# Editing a nanobody against a probable molybdenum cofactor guanylyltransferase

The target is a probable molybdenum cofactor guanylyltransferase from the Terrabacteria group.

Target sequence: MTNLRIYESRDPEHLTGIVLAGGASRRIGRDKAFLELGGQPLIAHVIERMARVCAEVLVVASDVRPYANLGVPVVEDRFRGVGVLGGLHAGLEAATHELILAVGCDMPFLNPDLLLAFARWAEGFDVAVLRYRDGEQVEPLHAAYRRTCLPAIEAVIRAGKRRVISFFPRVRVRYVTSAEVAPFDPDLRSFCNVNTPEEWEAVQAEWGRSGTGQQSEAVVE

Starting nanobody, numbered sequentially rather than by an antibody scheme: QVQLQESGGGLVQPGSSLRLSCAASGFTFSDYSMHWVRQAPGKGPEWVSIITGKGNVTNYATSVKGRFSISRDNPSKTLYLQMNSLRPEDSAVYYCARNVAYRYGDPGGVVFDYRGQGTQVTVSS

Backbone model:
């Protein structure tokens, strides 16, 4: 009998973690979810780090079959052609907790303390999201969302909008700055994702250089 | 003090059904996704099923999909596993679990942190 005490005495936060995967196949890249880093698919690295923070972790995809054996609940995004916005809606609707953390399936270097900080920064707001490059960009796939966003999301879907940021004018958004992130993650490693072959190479090089992804592997089996 | 207590196991013939129960205490049961995990002699833990805190989403290992059904009753803080069409390869100690460390792999996909003593299921002719 194996009796493991991996996360002993620490309760996860009352949060639902949402991992956005697949979808209309080309939005977040179902194939990249299964690119392997250190012998595990990218999505598995993401789930592992979310599970350290959240009492519940869901995967959201338009085709649930590729994710069936990941050991987490998989929620179908039933919106056609809506992209990440539809996935966020499906995740918020399914979530046990009112506050959720939403991340991409291709972000293998998530920082649990920073994820918690996003949840705390969402107090008094409907969204907490990084805004950077002089307000030019946001990262909606590393952010906190409250269930109160659902009516706003539905409204912009009905209006034919597809970008996540389209609903932000309808809700209270806390725009987190790079300066606020820096104490947790000065190199913005949490926001590394995989959209190009060059980014994939960079992620592999970072994995080989740091071994940071193996610190949680102090788990005794 | 998180406590989980499994019951409902037994010795049955192939094709039989059993219903496992898991009584939970010491935490806010409805806040957590809950898992069933099993371990056969000489093998590592194998994830079986998961259900969300509000009970609205479930998932199953391929080996049990269509035969097993997970459910929960949040007011009574009880998790269930209905096992139908049992096979010899389902023989194992079954555990419910609250917090699991995630580990991708075959078999399994979880390493659990909080669990009970388990309940033995034996399917033999």
């Amino acid at each position: 009998m194996t009796n493991l005490r991996i996360y002993e005495s620490r309760d996860p936060e009352h949060l639902t973690g949402i991992v956005l995967a697949g979808g209309a196949s080309r939005r977040i890249g179902r194939d990249k979810a299964f690119l392997e880093l250190g012998g595990q698919p990218l999505i598995a690295h993401v789930i592992e780090r979310m599970a350290r923070v959240c009492a519940e972790v869901l995967v959201v995809a338009s085709d649930v079959r590729p994710y069936a054996n990941l050991g987490v609940p998989v929620v179908e995004d039933r919106f056609r052609g809506v992209g990440v916005l539809g996935g966020l809606h499906a995740g918020l609707e399914a979530a046990t907790h009112e506050l959720i953390l939403a991340v991409g399936c291709d972000m293998p270097f998530l920082n649990p303390d920073l994820l918690l900080a996003f949840a705390r920064w969402a107090e008094g707001f409907d969204v907490a999201v990084l805004r950077y490059r002089d307000g030019e960009q946001v990262e909606p796939l590393h952010a906190a969302y409250r269930r109160t966003c659902l009516p706003a999301i539905e409204a912009v879907i009905r209006a034919g909008k597809r970008r996540v940021i389209s609903f932000f004018p309808r809700v209270r958004v806390r725009y987190v700055t790079s300066a606020e992130v820096a104490p947790f993650d000065p190199d913005l490693r949490s926001f590394c994702n995989v959209n190009t072959p060059e980014e994939w190479e960079a992620v592999q090089a970072e994995w080989g250089r740091s071994g940071t992804g193996q610190q949680s592997e102090a788990v005794v089996e | 003090q998180v406590q989980l207590q499994e019951s409902g196991g037994g010795l049955v013939q192939p094709g039989s059904s059993l219903r496992l129960s898991c009584a939970a205490s010491g935490f806010t049961f409805s806040d957590y996704s809950m898992h069933w995990v099993r371990q056969a002699p000489g093998k590592g833990p194998e994830w079986v099923s998961i259900i969300t805190g509000k009970g609205n989403v479930t998932n199953y290992a391929t080996s049990v999909k269509g035969r097993f059904s997970i459910s929960r009753d949040n007011p009574s803080k009880t998790l269930y596993l209905q096992m139908n069409s049992l096979r010899p390869e389902d023989s194992a100690v079954y555990y419910c679990a609250r917090n699991v460390a995630y580990r991708y792999g075959d078999p399994g996909g979880v390493v659990f942190d909080y669990r009970g003593q388990g309940t033995q299921v034996t399917v033999s002719s």

All structures and binding changes here are computed predictions, not laboratory measurements.

## Step 1: Asp31→Tyr/Gly53→Thr

Judged against the starting design, our first baseline, Asp31→Tyr/Gly53→Thr confers greatly diminished predicted binding. In CDR1, Asp31 lies against target His14 and His97, hydrogen bonding to both. In CDR2, the Gly53 backbone bonds to target Glu56 and Thr96. The edited nanobody cannot be placed reliably, so there are no new contacts to read. Crowding is plausible, but neither edit can be singled out, and both are dropped.

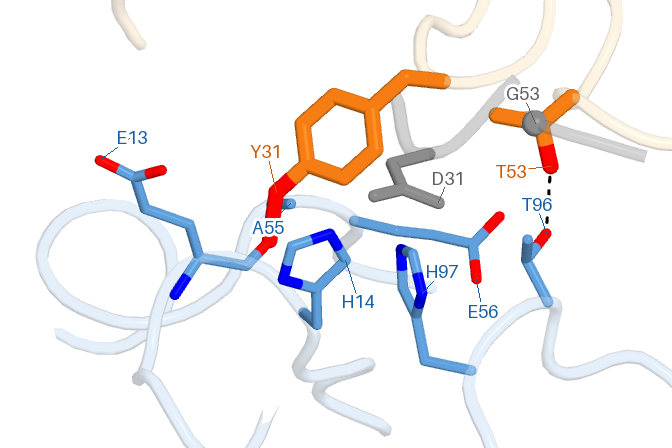
Binder Asp31→Tyr/Gly53→Thr near target His14, Glu56, Thr96 and His97, with old side chains gray, new ones orange and target residues blue. The close-ups each come from a single predicted structure, whose polar contacts are dashed; the text counts only contacts that most of the models share.

## Step 2: Asn56→Trp/Asp113→His

The expected effect of Asn56→Trp/Asp113→His on affinity is strongly detrimental. Binder Asn56 and Asp113 hydrogen bond to the target backbone at Ala94 and Ile6, respectively. The tryptophan merely rests on Ala94, and the histidine on target Ser9. The nanobody shifts, and its Lys54 loses hold of target Glu93 and Ala95. Trading hydrogen bonds for packing probably hurts, though each edit's share is unknown. The baseline stands.

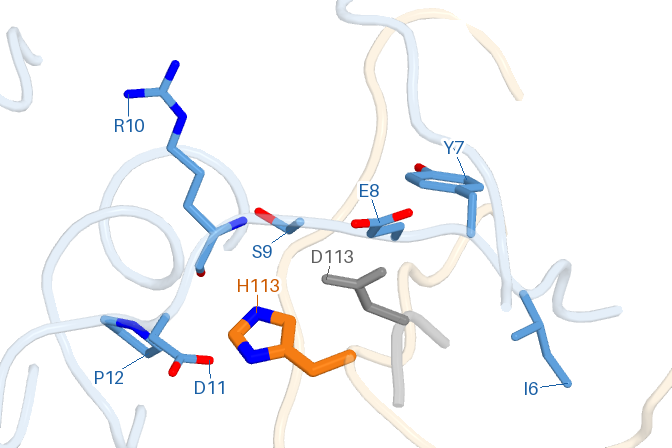
Binder Asp113→His beside the target stretch from Ile6 to Pro12.

## Step 3: Asn99→Leu

Following Asn99→Leu, the target is predicted to be bound better than by the baseline. This CDR3 asparagine sits against target Pro12, whereas leucine only grazes target Ala51, and binder Tyr102 stops packing against target Leu70. These contacts do not explain the gain, though removing a partly buried amide might. Leu99 is carried forward.

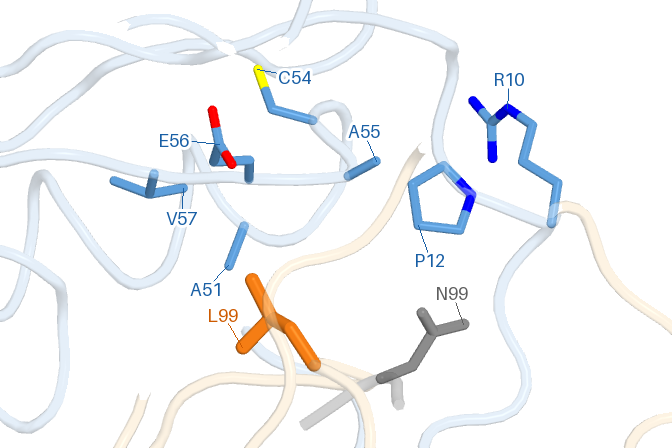
Binder Asn99→Leu among target Pro12, Ala51 and Cys54 to Val57.

## Step 4: Asp106→Tyr/Phe112→Gly

Owing to Asp106→Tyr/Phe112→Gly, the modelled complex strengthens. Both edits lie in CDR3. Asp106 has no persistent partner, and the tyrosine just brushes target Ile6. Phe112 leans on target Leu4, while the glycine scarcely reaches target Arg5. Such faint contacts offer no clear explanation, and the benefit may come from the loop's charge or shape. Both edits join the baseline.

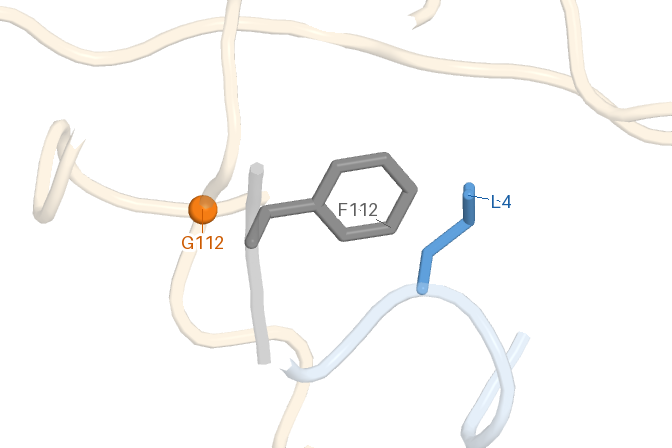
Binder Phe112→Gly next to target Leu4.

## Step 5: Leu99→Gly

Judged against the baseline, Leu99→Gly confers essentially no change in predicted binding. Leu99 now skims target Cys54 through Val57, and glycine retains only a touch on Ala55. As the nanobody resettles, its Val100 gains packing against target Ala51, Glu56 and Val57, while its Tyr102 and Tyr104 give up some contacts. Gains and losses seem to cancel, suggesting that leucine's bulk is dispensable. With no improvement, Leu99 stays.

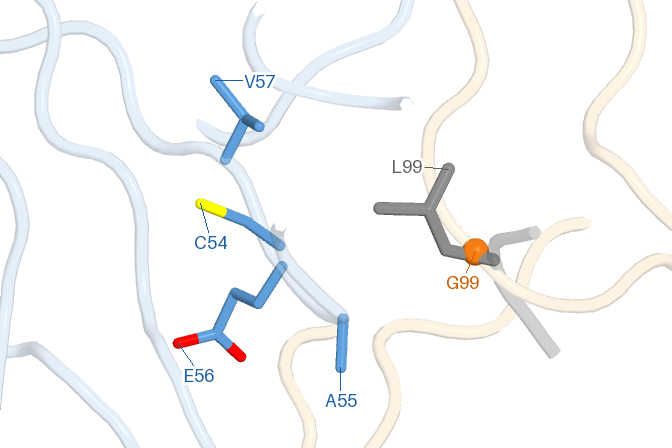
Binder Leu99→Gly beside target Cys54, Ala55, Glu56 and Val57.

## Step 6: Asp31→Leu

The predicted effect of Asp31→Leu on affinity is detrimental. Leucine preserves the packing against target His14 and His97 and the backbone bond to His97, but cannot replace the carboxylate's hydrogen bond to His14. Binder Ser33 also loses its bond to target Glu56. Since leucine and aspartate are similar in size, polarity is probably what this histidine patch rewards. Asp31 is retained.

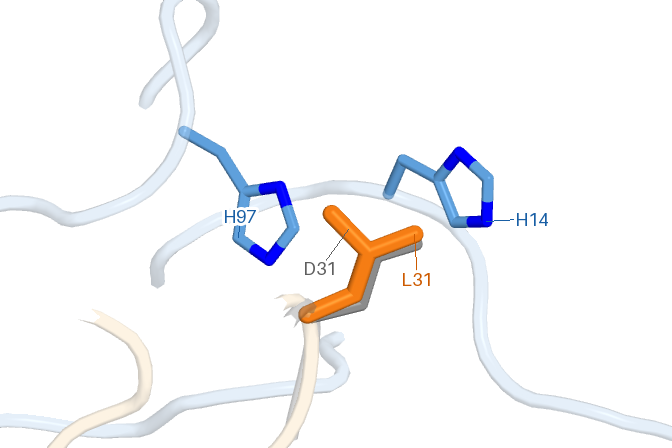
Binder Asp31→Leu with target His14 and His97.

## Step 7: Leu99→Val/Gly108→Arg

Following Leu99→Val/Gly108→Arg, the target is expected to be bound worse than by the baseline. Valine reduces leucine's light contacts to target Ala55 alone. Further along CDR3, Gly108 makes a main-chain hydrogen bond with target Gly71. Arginine loses it and hardly reaches target Asn69, and the nanobody moves. Because position 99 tolerates glycine, the arginine is the likelier culprit, although it is not tested alone. Neither edit is kept.

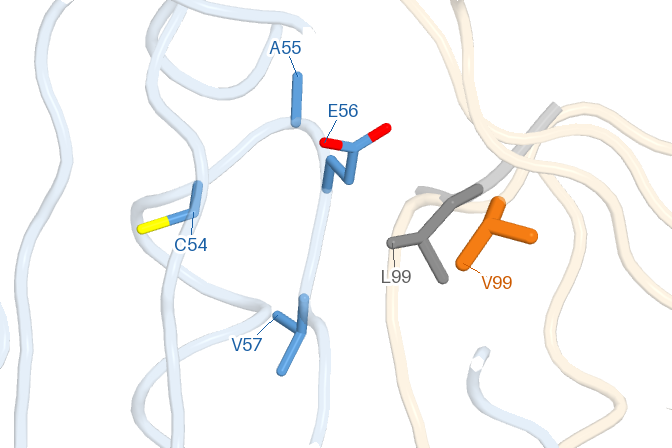
Binder Leu99→Val alongside target Cys54 to Val57.

## Step 8: Gly53→His

Owing to Gly53→His, the computed complex weakens sharply. The histidine presses against target Glu56 and Thr96, but glycine's backbone bonds to them disappear. The nanobody is displaced, and its Asp31 loses the hydrogen bonds to target His14 and His97. Having no side chain apparently lets CDR2 approach closely enough to bond through its backbone. Gly53 remains.

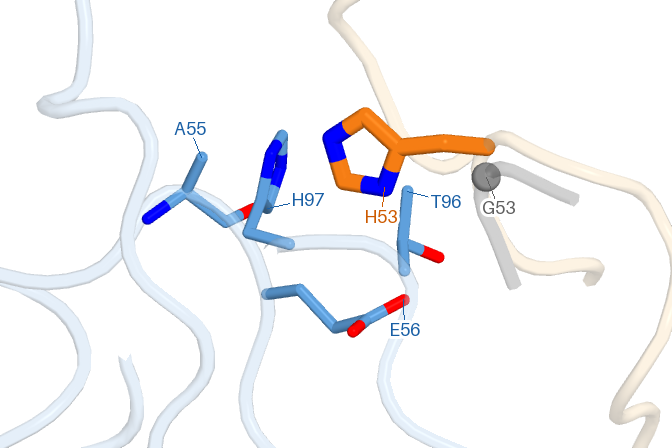
Binder Gly53→His near target Ala55, Glu56, Thr96 and His97.

## Step 9: Gly53→Asn/Val100→Tyr

Judged against the baseline, Gly53→Asn/Val100→Tyr confers much poorer predicted binding. Beforehand, Gly53 bonds to target Glu56 and Thr96, while Val100 in CDR3 only grazes target Tyr7 and Ala51. Afterwards, no trustworthy binding arrangement emerges. Losing the glycine could be enough, given step 8, but the bulky tyrosine may contribute. Both edits are discarded.

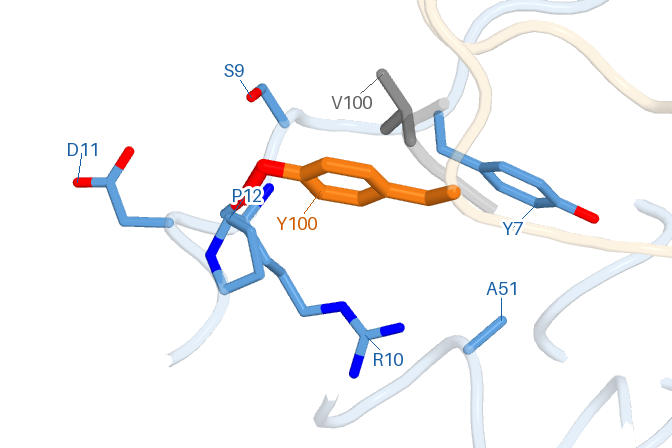
Binder Val100→Tyr with target Tyr7, Ser9 to Pro12 and Ala51.

## Step 10: Tyr32→Val/Asn59→Met

The effect of Tyr32→Val/Asn59→Met on modelled affinity is severely detrimental. In CDR1, the Tyr32 ring covers target Pro12 and Ala55, whereas the shorter valine only just meets Ala55. In CDR2, Asn59 bonds to the target backbone at Ala68 and Val72, and methionine substitutes nonpolar contact with target Ala68, Pro73 and Val74. Either loss could matter, and new framework packing against target Leu4 does not compensate. The baseline is unchanged.

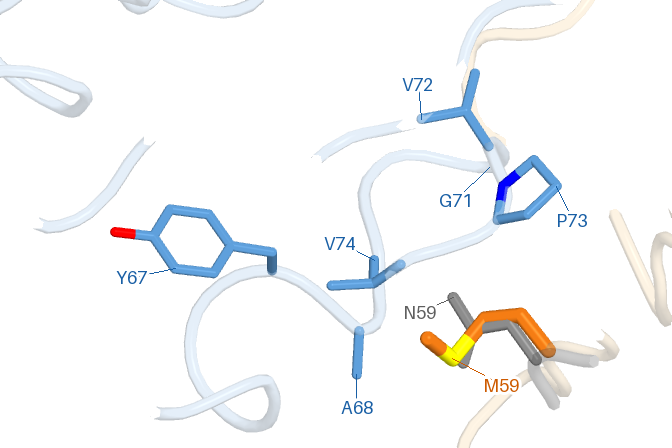
Binder Asn59→Met beside target Ala68, Val72, Pro73 and Val74.

## Step 11: Ser33→Trp/Val110→Ile

Following Ser33→Trp/Val110→Ile, the target is predicted to be bound better than by the baseline. Ser33 in CDR1 offers a hydrogen bond to target Glu56. Tryptophan instead spreads across target Ala51, Ala55, Glu56, Val57, Val72 and Pro73, bonding to the Ala55 backbone through both its main chain and its side chain.

In CDR3, Val110 rests on target Gly71, while isoleucine finds no lasting contact. Elsewhere, binder Tyr104 gains target Leu70 and binder Thr52 leaves target Glu56. An indole suits a largely nonpolar patch with an available carbonyl, so it plausibly drives the gain, but the edits are not separated. Both are carried forward.

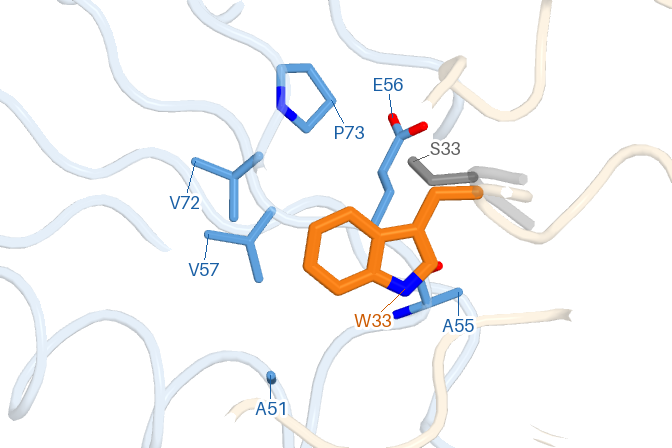
Binder Ser33→Trp among target Ala51, Ala55, Glu56, Val57, Val72 and Pro73.

## Step 12: Trp33→Tyr/Tyr102→Phe

Owing to Trp33→Tyr/Tyr102→Phe, the predicted complex weakens greatly. The smaller ring at 33 keeps target Glu56, Val57 and Pro73 but loses the rest of the patch, including the Ala55 bonds. Phe102 still lies along the target helix at Ala44, Ile47 and Glu48, yet lacks the hydroxyl that bonds to the backbone of target Leu70. The nanobody shifts, and its Trp47 and Lys54 lose packing. Aromatic character alone seems insufficient at one or both sites, and neither edit is adopted.

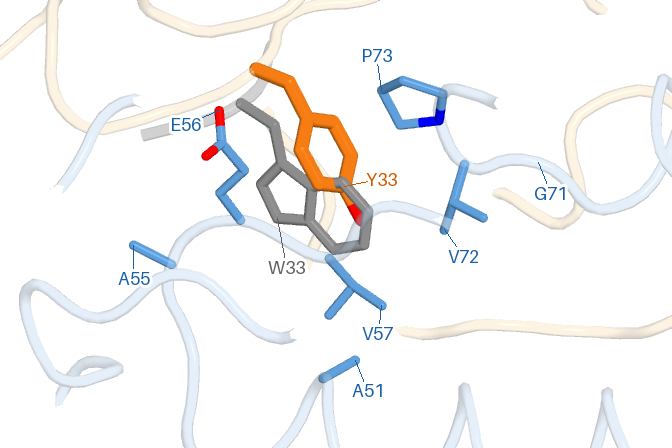
Binder Trp33→Tyr with target Ala55, Glu56, Val57 and Pro73.

## Step 13: Val100→Ala/Tyr114→Phe

Judged against the baseline, Val100→Ala/Tyr114→Phe confers diminished computed binding. Alanine gives up valine's glancing contacts with target Ser9 and Ala51, and binder Trp33 also loses Ala51. At the end of CDR3, phenylalanine sits against target Leu4 as tyrosine does. Val100 may help seat the tryptophan, though a role for the Tyr114 hydroxyl cannot be excluded. The baseline holds.

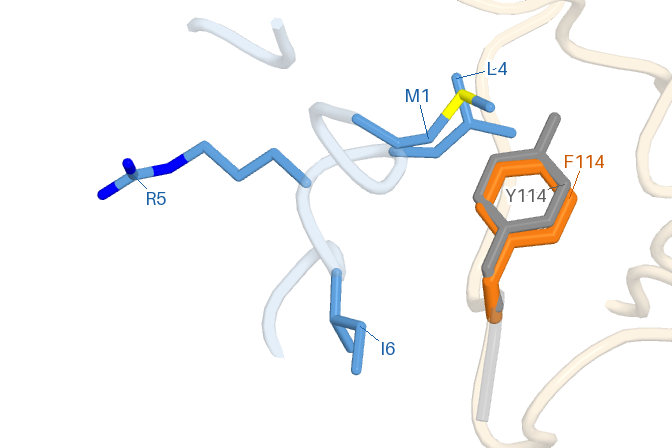
Binder Tyr114→Phe near target Met1, Leu4, Arg5 and Ile6.

## Step 14: Asp31→Tyr/Lys54→Val

The expected effect of Asp31→Tyr/Lys54→Val on affinity is heavily detrimental. Like leucine earlier, tyrosine at 31 touches both target histidines but loses the His14 hydrogen bond. Lys54 extends along target Ala94 to Thr96 and bonds to the backbone of target Glu93 and Ala95, whereas valine holds only Thr96. Removing a positive charge near target Arg147 apparently cannot offset the combined losses. Both edits are dropped.

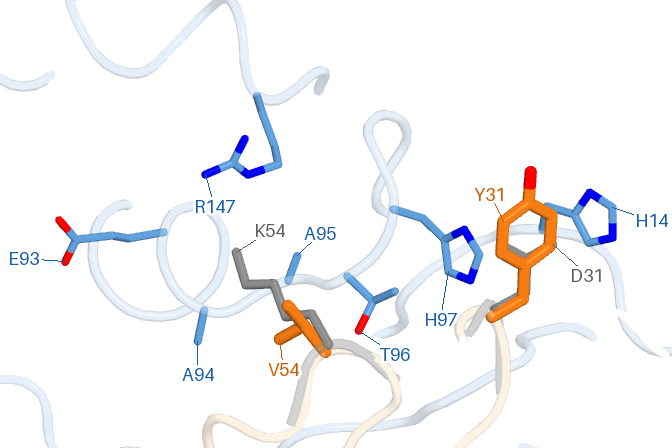
Binder Asp31→Tyr/Lys54→Val with target His14, Glu93 to His97 and Arg147.

## The final design

The best design is the one from step 11, carrying Ser33→Trp/Asn99→Leu/Asp106→Tyr/Val110→Ile/Phe112→Gly. It is predicted to bind far better than the start, with a confidently modelled interface.

Final sequence: QVQLQESGGGLVQPGSSLRLSCAASGFTFSDYWMHWVRQAPGKGPEWVSIITGKGNVTNYATSVKGRFSISRDNPSKTLYLQMNSLRPEDSAVYYCARLVAYRYGYPGGIVGDYRGQGTQVTVSS

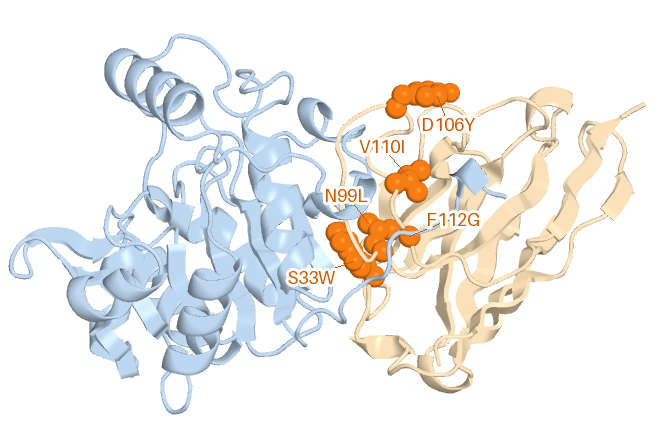
The whole final complex, with the target pale blue, the binder pale orange and side chains that differ from the start as orange spheres.

## What this target wants

The predictions favor nonpolar packing surrounded by hydrogen bonds, many to the target's backbone. In CDR1, that means aspartate at 31 for target His14, tyrosine at 32 over target Pro12, and tryptophan at 33 on the patch around target Ala55 and Val57. In CDR2, they favor glycine at 53 and polar side chains that reach the target's main chain: Lys54, Asn56 and Asn59.

In CDR3, the favored design lays Tyr102 and Tyr104 against the target helix around Ala44, and pairs Arg98 and Arg103 with target Asp11 and Glu48. Of these, only Tyr102 is probed by an edit. Position 99 prefers leucine to asparagine but accepts glycine, and Tyr106 with Gly112 helps for unclear reasons.

Only positions 31, 53 and 99 are edited alone, so the other preferences are less certain. The predictions argue against adding a side chain at 53, shrinking the CDR1 aromatics, or replacing the hydrogen-bonding groups at 31, 54, 56, 59 and 102 with side chains that offer only packing.